Side-chain swaps in a minibinder against a DUF177 domain-containing protein

The site on this DUF177 domain-containing protein from Chloroflexota poses a mixed chemical problem: hydrophobic side chains lie among glutamates and exposed backbone, so a binder covering the former must also accommodate polar groups that are costly to strip of water.

Target sequence: MNQSRQALRLNVGFLLNQSVGFSREFPVDLPSLLLEPDLDLNHLSGTARITRTAQGLLLQTKMHATQLTECARCLTDLEQLLEIDFTELYAFSPRTASESGLILPEDGHINLAPLVREYMFLEIPINPLCKPECKGLCPVCGENLNENPHDHIDEVIDPRLAQLRILLEDRTQE

Starting binder sequence: SRRRRRLERIFYEFLEQAKDELKRRGLGKEALYIYRRYLRSDEPDPERAAADFEREMRELLAR

Computed backbone of the complex, before any changes:
Amino acid sequence: MNQSRQALRLNVGFLLNQSVGFSREFPVDLPSLLLEPDLDLNHLSGTARITRTAQGLLLQTKMHATQLTECARCLTDLEQLLEIDFTELYAFSPRTASESGLILPEDGHINLAPLVREYMFLEIPINPLCKPECKGLCPVCGENLNENPHDHIDEVIDPRLAQLRILLEDRTQE
Amino acid sequence: SRRRRRLERIFYEFLEQAKDELKRRGLGKEALYIYRRYLRSDEPDPERAAADFEREMRELLAR
């Protein structure tokens, strides 16, 4: 029930008693984290630095994680690397809130999970690739061209496509 | 709430279609700030909130 409260919830209330400019760095090192409802991250690692300012607590976050996914071209399983680097302000008062719209909660704890989810989603590629030069699957036999490079265009295709190809090649091309 | 869930659905569907362009143009953070503003807004009508949110996202891409 309270897993998001436990995983990325930082007790920052003590910073209210510090002078402007004081900062604290919070390390993050989680072997896995589910950012509800459906973002499952592995090896979430990095830091959250929180600095006392006159208007609020400035959060500077730099983290990386992997997401298990499939290559969009060859369908092999891959661990997609995600890296986030962002700055946000938790204002002390709604009157002084920045464009970020974040207000420091009264209990002096901030939950990074919503922010990490938002920034990670911006980083998840629409078409993840196992490598930039992925050759994908053979359109004829379905084999992974990265592991077994080959070309069927002139020799062997699906029998139904082979019959069509014969018909197309018998015509004089124009 | 129902309003929040509707805005979240619209936002993440928008990201699935547009985030490569948002990243290419450096507009990702601005899209997040628009989304948060609608999550905080006092507009009680979920349909109006959703329509205004979608319009503002389209305008962001049209810049």
């Amino acid at each position: 029930m309270n897993q998001s409260r436990q995983a990325l919830r930082l007790n920052v209330g003590f910073l209210l008693n510090q002078s402007v400019g004081f900062s604290r760095e919070f390390p993050v090192d989680l072997p896995s984290l589910l950012l509800e409802p459906d973002l499952d991250l592995n090896h979430l690692s990095g830091t959250a630095r929180i600095t006392r300012t006159a208007q609020g607590l400035l959060l500077q976050t730099k983290m990386h994680a992997t997401q298990l996914t499939e290559c969009a071209r060859c369908l092999t399983d891959l661990e997609q690397l995600l890296e986030i680097d962002f700055t946000e302000l938790y204002a002390f008062s709604p009157r002084t809130a920045s464009e970020s719209g974040l207000i420091l909660p009264e209990d002096g704890h901030i939950n990074l999970a919503p922010l990490v989810r938002e920034y990670m989603f911006l980083e998840i590629p629409i078409n993840p690739l196992c490598k930039p030069e992925c050759k994908g699957l053979c359109p004829v036999c379905g084999e992974n061209l990265n592991e077994n490079p080959h070309d069927h265009i002139d020799e062997v295709i699906d029998p139904r496509l082979a019959q069509l190809r014969i018909l197309l090649e018998d015509r004089t091309q124009e | 709430s129902r309003r929040r869930r509707r805005l979240e659905r619209i936002f993440y569907e928008f990201l699935e279609q547009a985030k490569d362009e948002l990243k290419r143009r450096g507009l990702g953070k601005e899209a997040l700030y628009i989304y948060r503003r609608y999550l905080r807004s006092d507009e009680p009508d979920p349909e109006r909130a959703a329509a205004d949110f979608e319009r503002e996202m389209r305008e962001l891409l049209a810049r």

The binder has 63 residues in three helices and meets the target through helices 1 and 2. All residues numbered above 63 belong to the target. Every structure and outcome here is a computational prediction, judged at the binding interface rather than measured. Each step applies swaps to the running best, initially the starting binder, and only improvements are carried forward.

Step 1. Methionine goes in place of both Lys23 and Arg36. Lys23, on helix 1, forms a salt bridge with target Glu123; Arg36, on helix 2, pairs with Glu88 and Glu118 and hydrogen-bonds to the Ser100 backbone. Predicted affinity falls sharply relative to the running best. The variant cannot be placed reliably on the target, probably because neutral methionines cannot pair with the glutamates, though neither swap is tested alone.

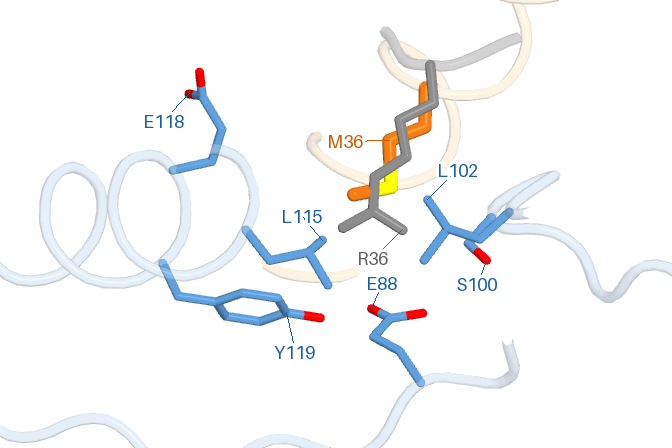
Methionine in place of binder Arg36 near target Glu88, Ser100 and Glu118, with the old side chain gray, the new one orange and target residues blue. Each close-up shows one of several predicted models, with close polar atoms joined by dashes; some don't hold up in repeat predictions, and the text doesn't count them.

Step 2. Helix 2 takes glutamine in place of Lys29 and histidine in place of Tyr33. Lys29 hydrogen-bonds to the target's Thr87 backbone, while Tyr33 bonds to Glu88 and rests against Glu99 and Ser100. With these swaps, the binder is predicted to grip better, and both are kept. The old contacts persist, Gln29 adds a hydrogen bond to Tyr119, His33 adds one to the Glu99 backbone, and Arg36 now touches Leu102. Either swap may improve the polar fit.

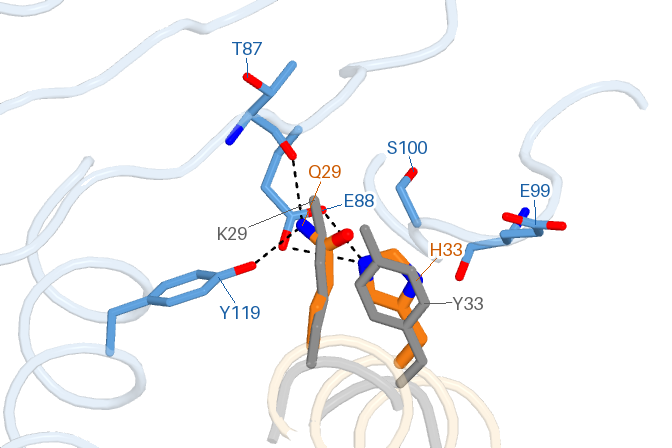
Glutamine and histidine in place of binder Lys29 and Tyr33, with target Thr87, Glu88, Glu99 and Tyr119.

Step 3. Consider isoleucine in place of Met57, a helix 3 residue without lasting target contact. Modelled affinity is raised, and the swap is carried forward. Ile57 also stays off the target, but Glu16 and Lys19 gain contact with Phe121 and Tyr35 with Glu118, while Leu15 leaves Leu122. A shift in the binder's own packing may be responsible.

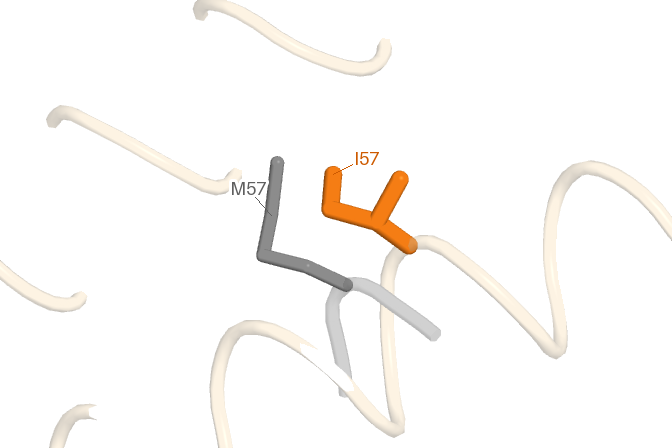
Isoleucine in place of binder Met57, with no target residue near enough to draw.

Step 4. Methionine goes in place of Glu16, which lies against target Phe121, and tyrosine in place of Arg36, the partner of Glu88 and Glu118. Afterwards the binder is expected to hold on far more loosely than the running best. Met16 still touches Phe121, whereas Tyr36 leans on Leu115 and Glu118 without forming salt bridges. The lost charge pairing is the likelier cause.

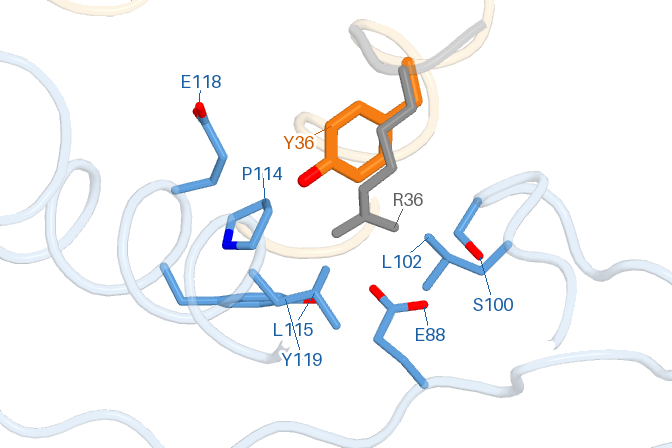
Tyrosine in place of binder Arg36, with target Glu88, Leu115 and Glu118.

Step 5. The swaps are alanine in place of Tyr12 and asparagine in place of Gln29. Tyr12, on helix 1, hydrogen-bonds to target Arg117 and meets Phe121; Gln29 bonds to Thr87 and Tyr119. Per the model, the pair probably impairs recognition. Ala12 touches Phe121 but loses Arg117, and Asn29 keeps its hydrogen bonds but no longer rests against Tyr119. Both shorter side chains may fill the interface less well.

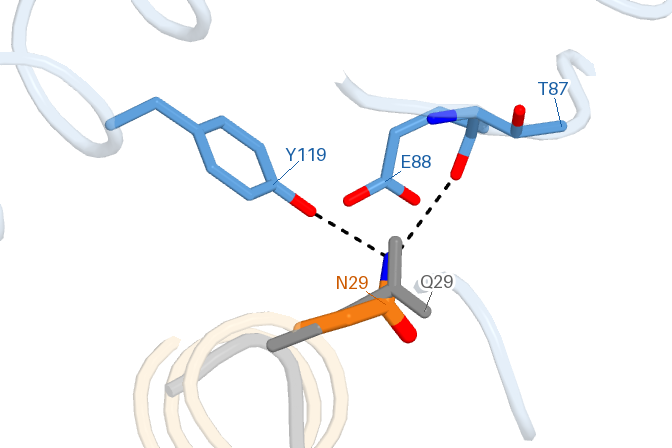
Asparagine in place of binder Gln29, with target Thr87, Glu88 and Tyr119.

Step 6. Helix 1 takes tryptophan in place of Tyr12 and leucine in place of Lys19. Tyr12 contacts target Arg117 and Phe121; Lys19 hydrogen-bonds to the Phe121 and Ile124 backbone while lying along Phe121, Leu122 and Ile126. Computed affinity decreases greatly. Trp12 meets Glu118 and Phe121 without bonding to Arg117, Leu19 touches only Leu122, and Leu15 and Glu16 leave Phe121. Leucine's side chain cannot donate hydrogen bonds, which plausibly contributes.

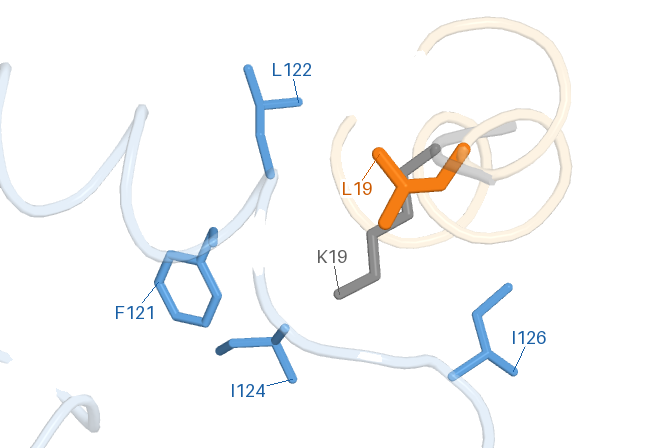
Leucine in place of binder Lys19, with target Phe121, Leu122 and Ile124.

Step 7. Aspartate goes in place of Glu16, which touches target Phe121, and phenylalanine in place of Leu60, off the interface on helix 3. With these swaps, the modelled binder grips worse. Asp16 only grazes Ile126. Although Leu15 and His33 gain packing, Lys19 no longer lies against Phe121, nor Tyr35 against Glu118. Aspartate's poor fit to helices or phenylalanine's bulk could be the cause.

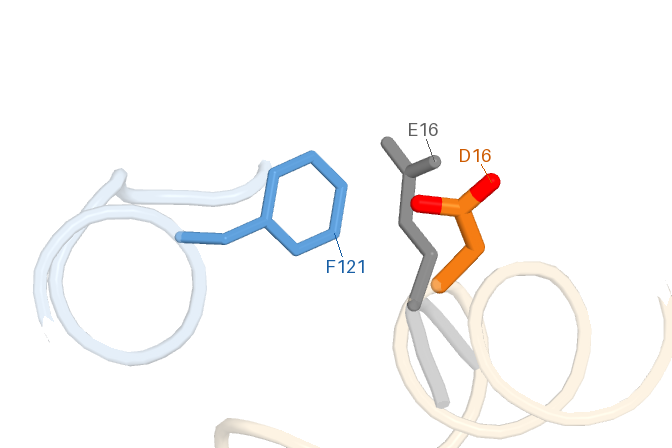
Aspartate in place of binder Glu16, with target Phe121.

Step 8. Consider tyrosine in place of His33, which bonds to target Glu88 and Glu99, and glutamate in place of Arg36, which pairs with Glu88 and Glu118. Predicted affinity is greatly lowered, and no dependable binding arrangement emerges. Since the starting binder accommodates Tyr33, the likelier cause is repulsion between Glu36 and the target's glutamates.

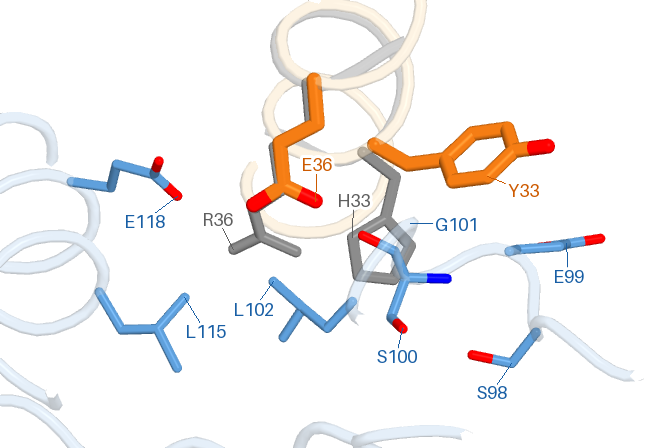
Tyrosine and glutamate in place of binder His33 and Arg36, overlaid on the earlier pose near target Glu99, Ser100 and Glu118.

Step 9. The swaps are aspartate in place of Glu16, beside target Phe121, and arginine in place of Lys19, which bonds to the Phe121 and Ile124 backbone. Afterwards the binder is predicted to hold on more loosely than the running best. Arg19 preserves lysine's contacts and adds packing against Ile124, while Asp16 merely brushes Phe121 and Ile126. Suspicion falls on the aspartate, shared with step 7.

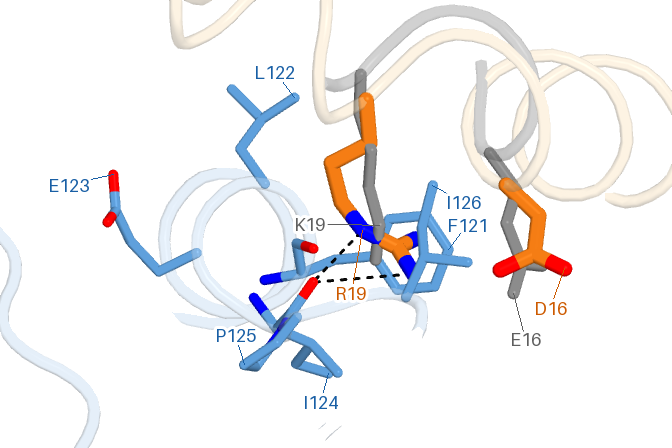
Aspartate and arginine in place of binder Glu16 and Lys19, with target Phe121, Ile124 and Ile126.

Step 10. Phenylalanine goes in place of His33, which hydrogen-bonds to target Glu88 and the Glu99 backbone and rests on the Glu99–Ser100 loop. Per the model, this probably leaves recognition intact, and His33 stays. Phe33 gives up the hydrogen bonds but still covers the loop, while Arg40 leaves Gly101. Ring packing may therefore matter more here than hydrogen bonding.

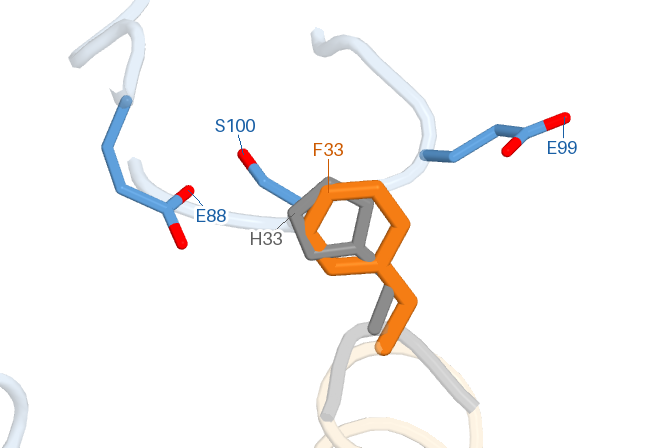
Phenylalanine in place of binder His33, with target Glu88, Glu99 and Ser100.

Step 11. Helix 1 takes phenylalanine in place of Tyr12 and alanine in place of Glu16. Both old residues touch target Phe121, and Tyr12 bonds to Arg117. Computed affinity roughly matches the running best, which stands. Phe12 lies against Arg117 and Phe121, while Ala16 scarcely reaches the target. The tyrosine hydroxyl and glutamate contact both appear dispensable, so any aspartate penalty may reflect helix destabilization rather than short reach.

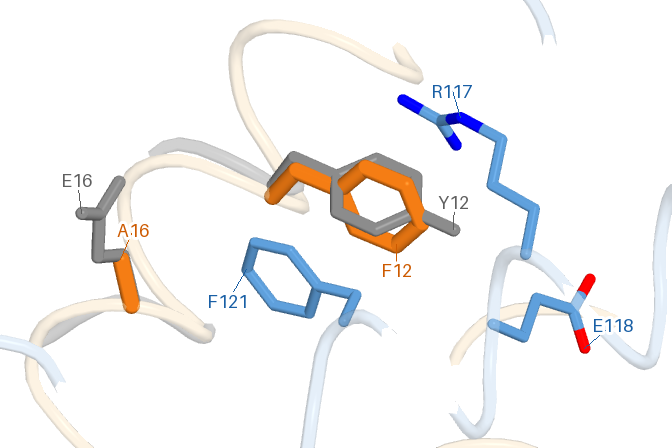
Phenylalanine and alanine in place of binder Tyr12 and Glu16, with target Arg117 and Phe121.

Step 12. Glutamate goes in place of Asp20, which grazes target Ile126, and lysine in place of Arg36, which engages Glu88, Glu118, Ser100 and Leu102. With these swaps, the predicted grip is worse. Glu20 settles against Ile126; Lys36 keeps the Glu118 salt bridge but loses Glu88, Leu102 and the Ser100 hydrogen bond. Charge alone seems insufficient, perhaps because arginine's broad guanidinium group reaches several partners at once.

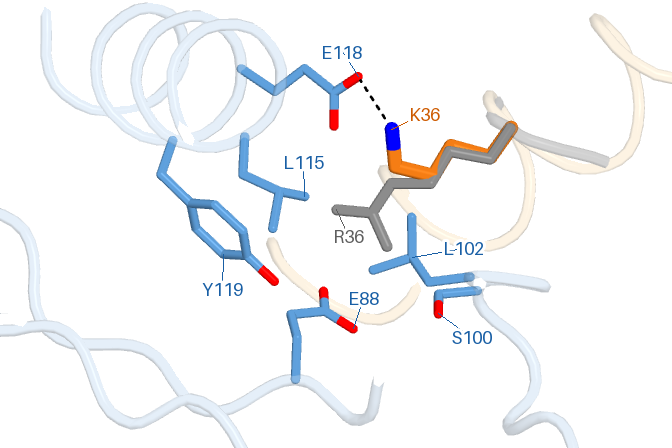
Lysine in place of binder Arg36, with target Glu88, Ser100 and Glu118.

Step 13. Consider arginine alone in place of Lys19, the hydrogen-bond donor to the target's Phe121 and Ile124 backbone. Modelled affinity is neither clearly raised nor lowered, so Lys19 stays. Arg19 makes the same backbone bonds, though Leu15 slips off Phe121. Either long, basic side chain apparently serves, which further implicates Asp16 in step 9.

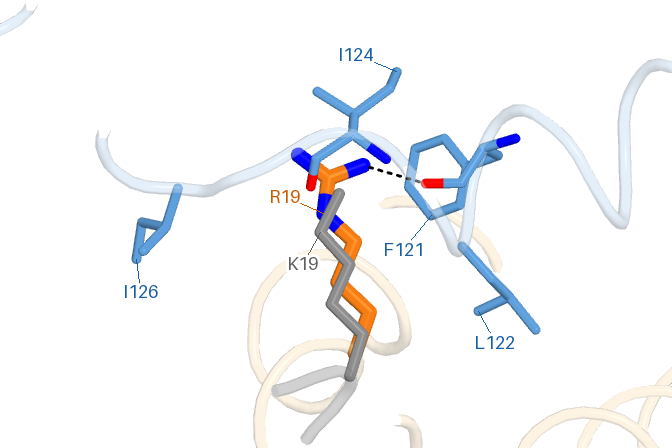
Arginine in place of binder Lys19, with target Phe121, Leu122 and Ile124.

Step 14. Helix 2 takes asparagine in place of Leu32, which nestles against target Glu118, Tyr119 and Leu122, and tryptophan in place of Arg36, the partner of Glu88 and Glu118. Afterwards the binder is expected to hold on far more loosely, and its position on the target becomes uncertain. Removing hydrophobic packing and salt bridges together probably explains this, in unknown proportions.

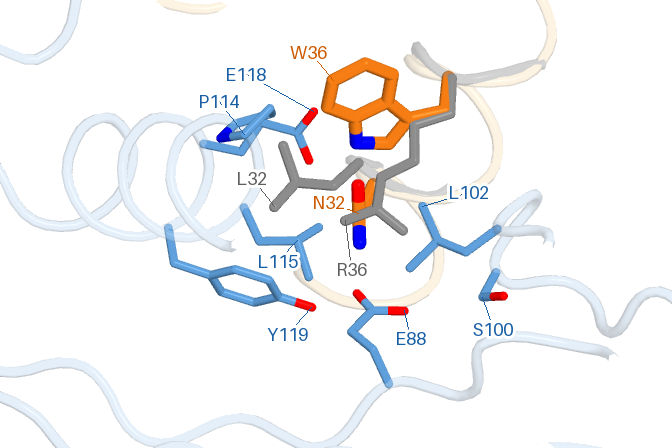
Asparagine and tryptophan in place of binder Leu32 and Arg36, overlaid on the earlier pose near target Glu88, Glu118 and Tyr119.

Step 15. The swaps, both on helix 2, are phenylalanine in place of Tyr35, which touches target Glu118, and aspartate in place of Arg40, which touches Gly101. Per the model, recognition is probably unchanged, and neither is kept. Phe35 still meets Glu118, while Asp40 hardly reaches Gly101. The ring seems sufficient at position 35, and position 40 appears peripheral.

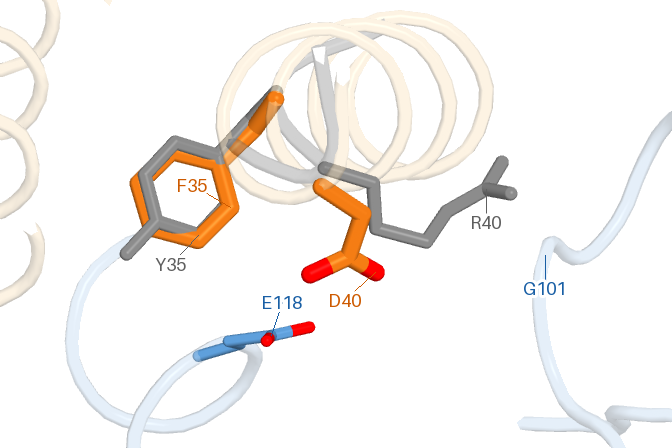
Phenylalanine and aspartate in place of binder Tyr35 and Arg40, with target Gly101 and Glu118.

Step 16. Leucine goes in place of Gln29, which bonds to target Tyr119 and the Thr87 backbone, and threonine in place of Arg40, beside Gly101. Predicted affinity drops steeply relative to the running best, leaving no trustworthy bound structure. Because position 40 tolerates aspartate in step 15, losing the glutamine's hydrogen bonds is the likelier explanation, although threonine may contribute.

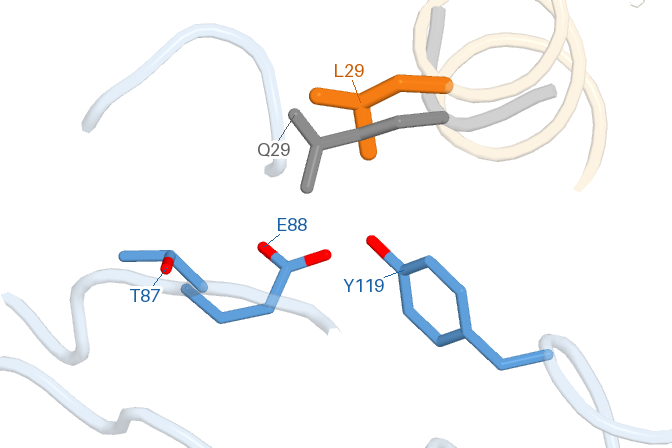
Leucine in place of binder Gln29, with target Thr87, Glu88 and Tyr119.

Step 17. Helix 1 takes phenylalanine in place of Leu15, which rests on target Phe121, and leucine in place of Lys19, which bonds to the Phe121 and Ile124 backbone. With these swaps, the modelled binder grips much worse. Phe15 keeps the Phe121 contact, but Leu19 reaches only Leu122, which Lys23 now also engages. As in step 6, the missing backbone bonds are the probable cost.

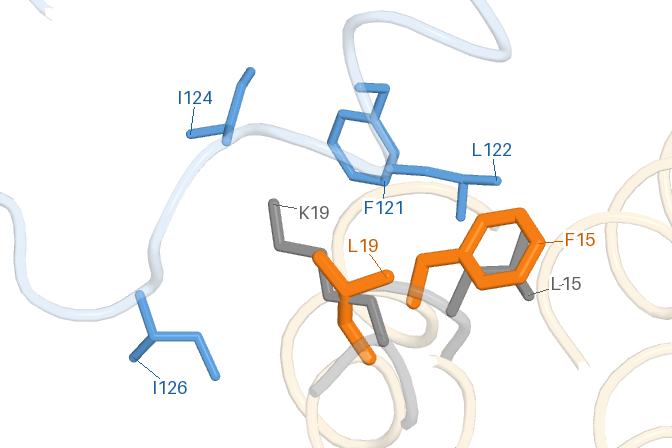
Phenylalanine and leucine in place of binder Leu15 and Lys19, with target Phe121, Leu122 and Ile124.

Step 18. Consider serine in place of Lys19, which bonds to target Phe121 and Ile124, and lysine in place of Gln29, which bonds to Thr87 and Tyr119. Computed affinity is greatly lowered. Ser19 only skims Leu122, Ile124 and Ile126, and Lys29 keeps Thr87 but loses Tyr119. Serine seems too short to reach the backbone, and the reversion at position 29 may add to the loss.

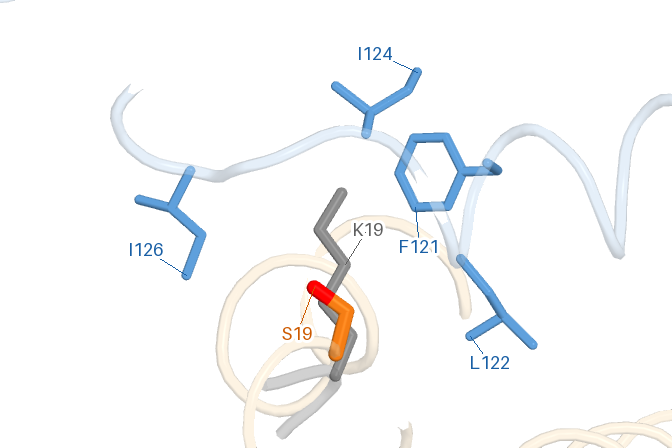
Serine in place of binder Lys19, with target Phe121, Leu122, Ile124 and Ile126.

Step 19. Glutamate goes in place of Arg6 on helix 1 and valine in place of Ala49 on helix 3; neither old residue consistently touches the target. Afterwards the binder is predicted to hold on more tightly than the running best, and both swaps are kept. The new residues also lack lasting target contacts, so the interface does not explain the gain.

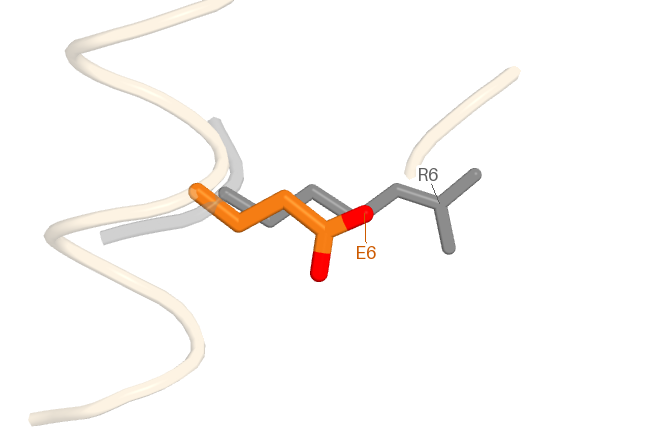
Glutamate in place of binder Arg6, with no target residue near enough to draw.

The best design overall comes from step 19 and carries Glu6, Gln29, His33, Val49 and Ile57. Its interface is modelled with confidence, and its predicted binding is far better than the starting binder's.

Final binder sequence: SRRRRELERIFYEFLEQAKDELKRRGLGQEALHIYRRYLRSDEPDPERVAADFEREIRELLAR

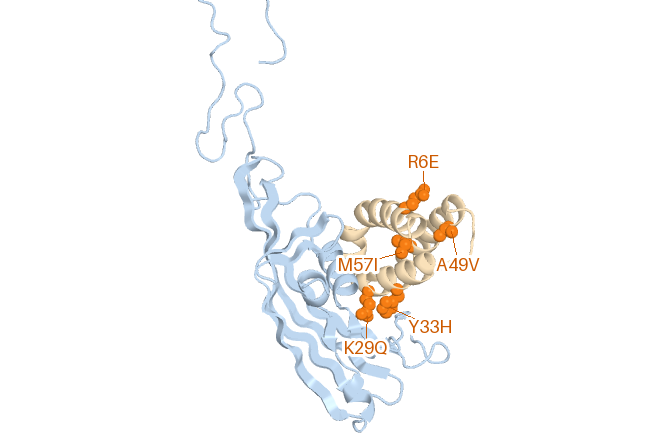
The final complex, with the target pale blue, the binder pale orange and side chains that differ from the start as orange spheres.

Against this target, the predictions favor long polar side chains at three binder positions. Position 36 prefers arginine, spanning target Glu88, Glu118 and the Ser100 backbone. Position 19 takes lysine or arginine, reaching past hydrophobic side chains to the Phe121 and Ile124 backbone. Position 29 prefers glutamine, linking Thr87 and Tyr119. These preferences are inferred mostly from paired swaps.

Around them, the favored designs keep aromatic rings at binder positions 12, 33 and 35, leucines at 15 and 32 against the target helix, and Lys23 opposite Glu123, though the need for each is not isolated. Position 40 appears more tolerant, and swaps away from the interface can also help. The predictions argue against aspartate at 16, short or purely hydrophobic side chains at 19 and 29, and every replacement tried for Arg36, even lysine.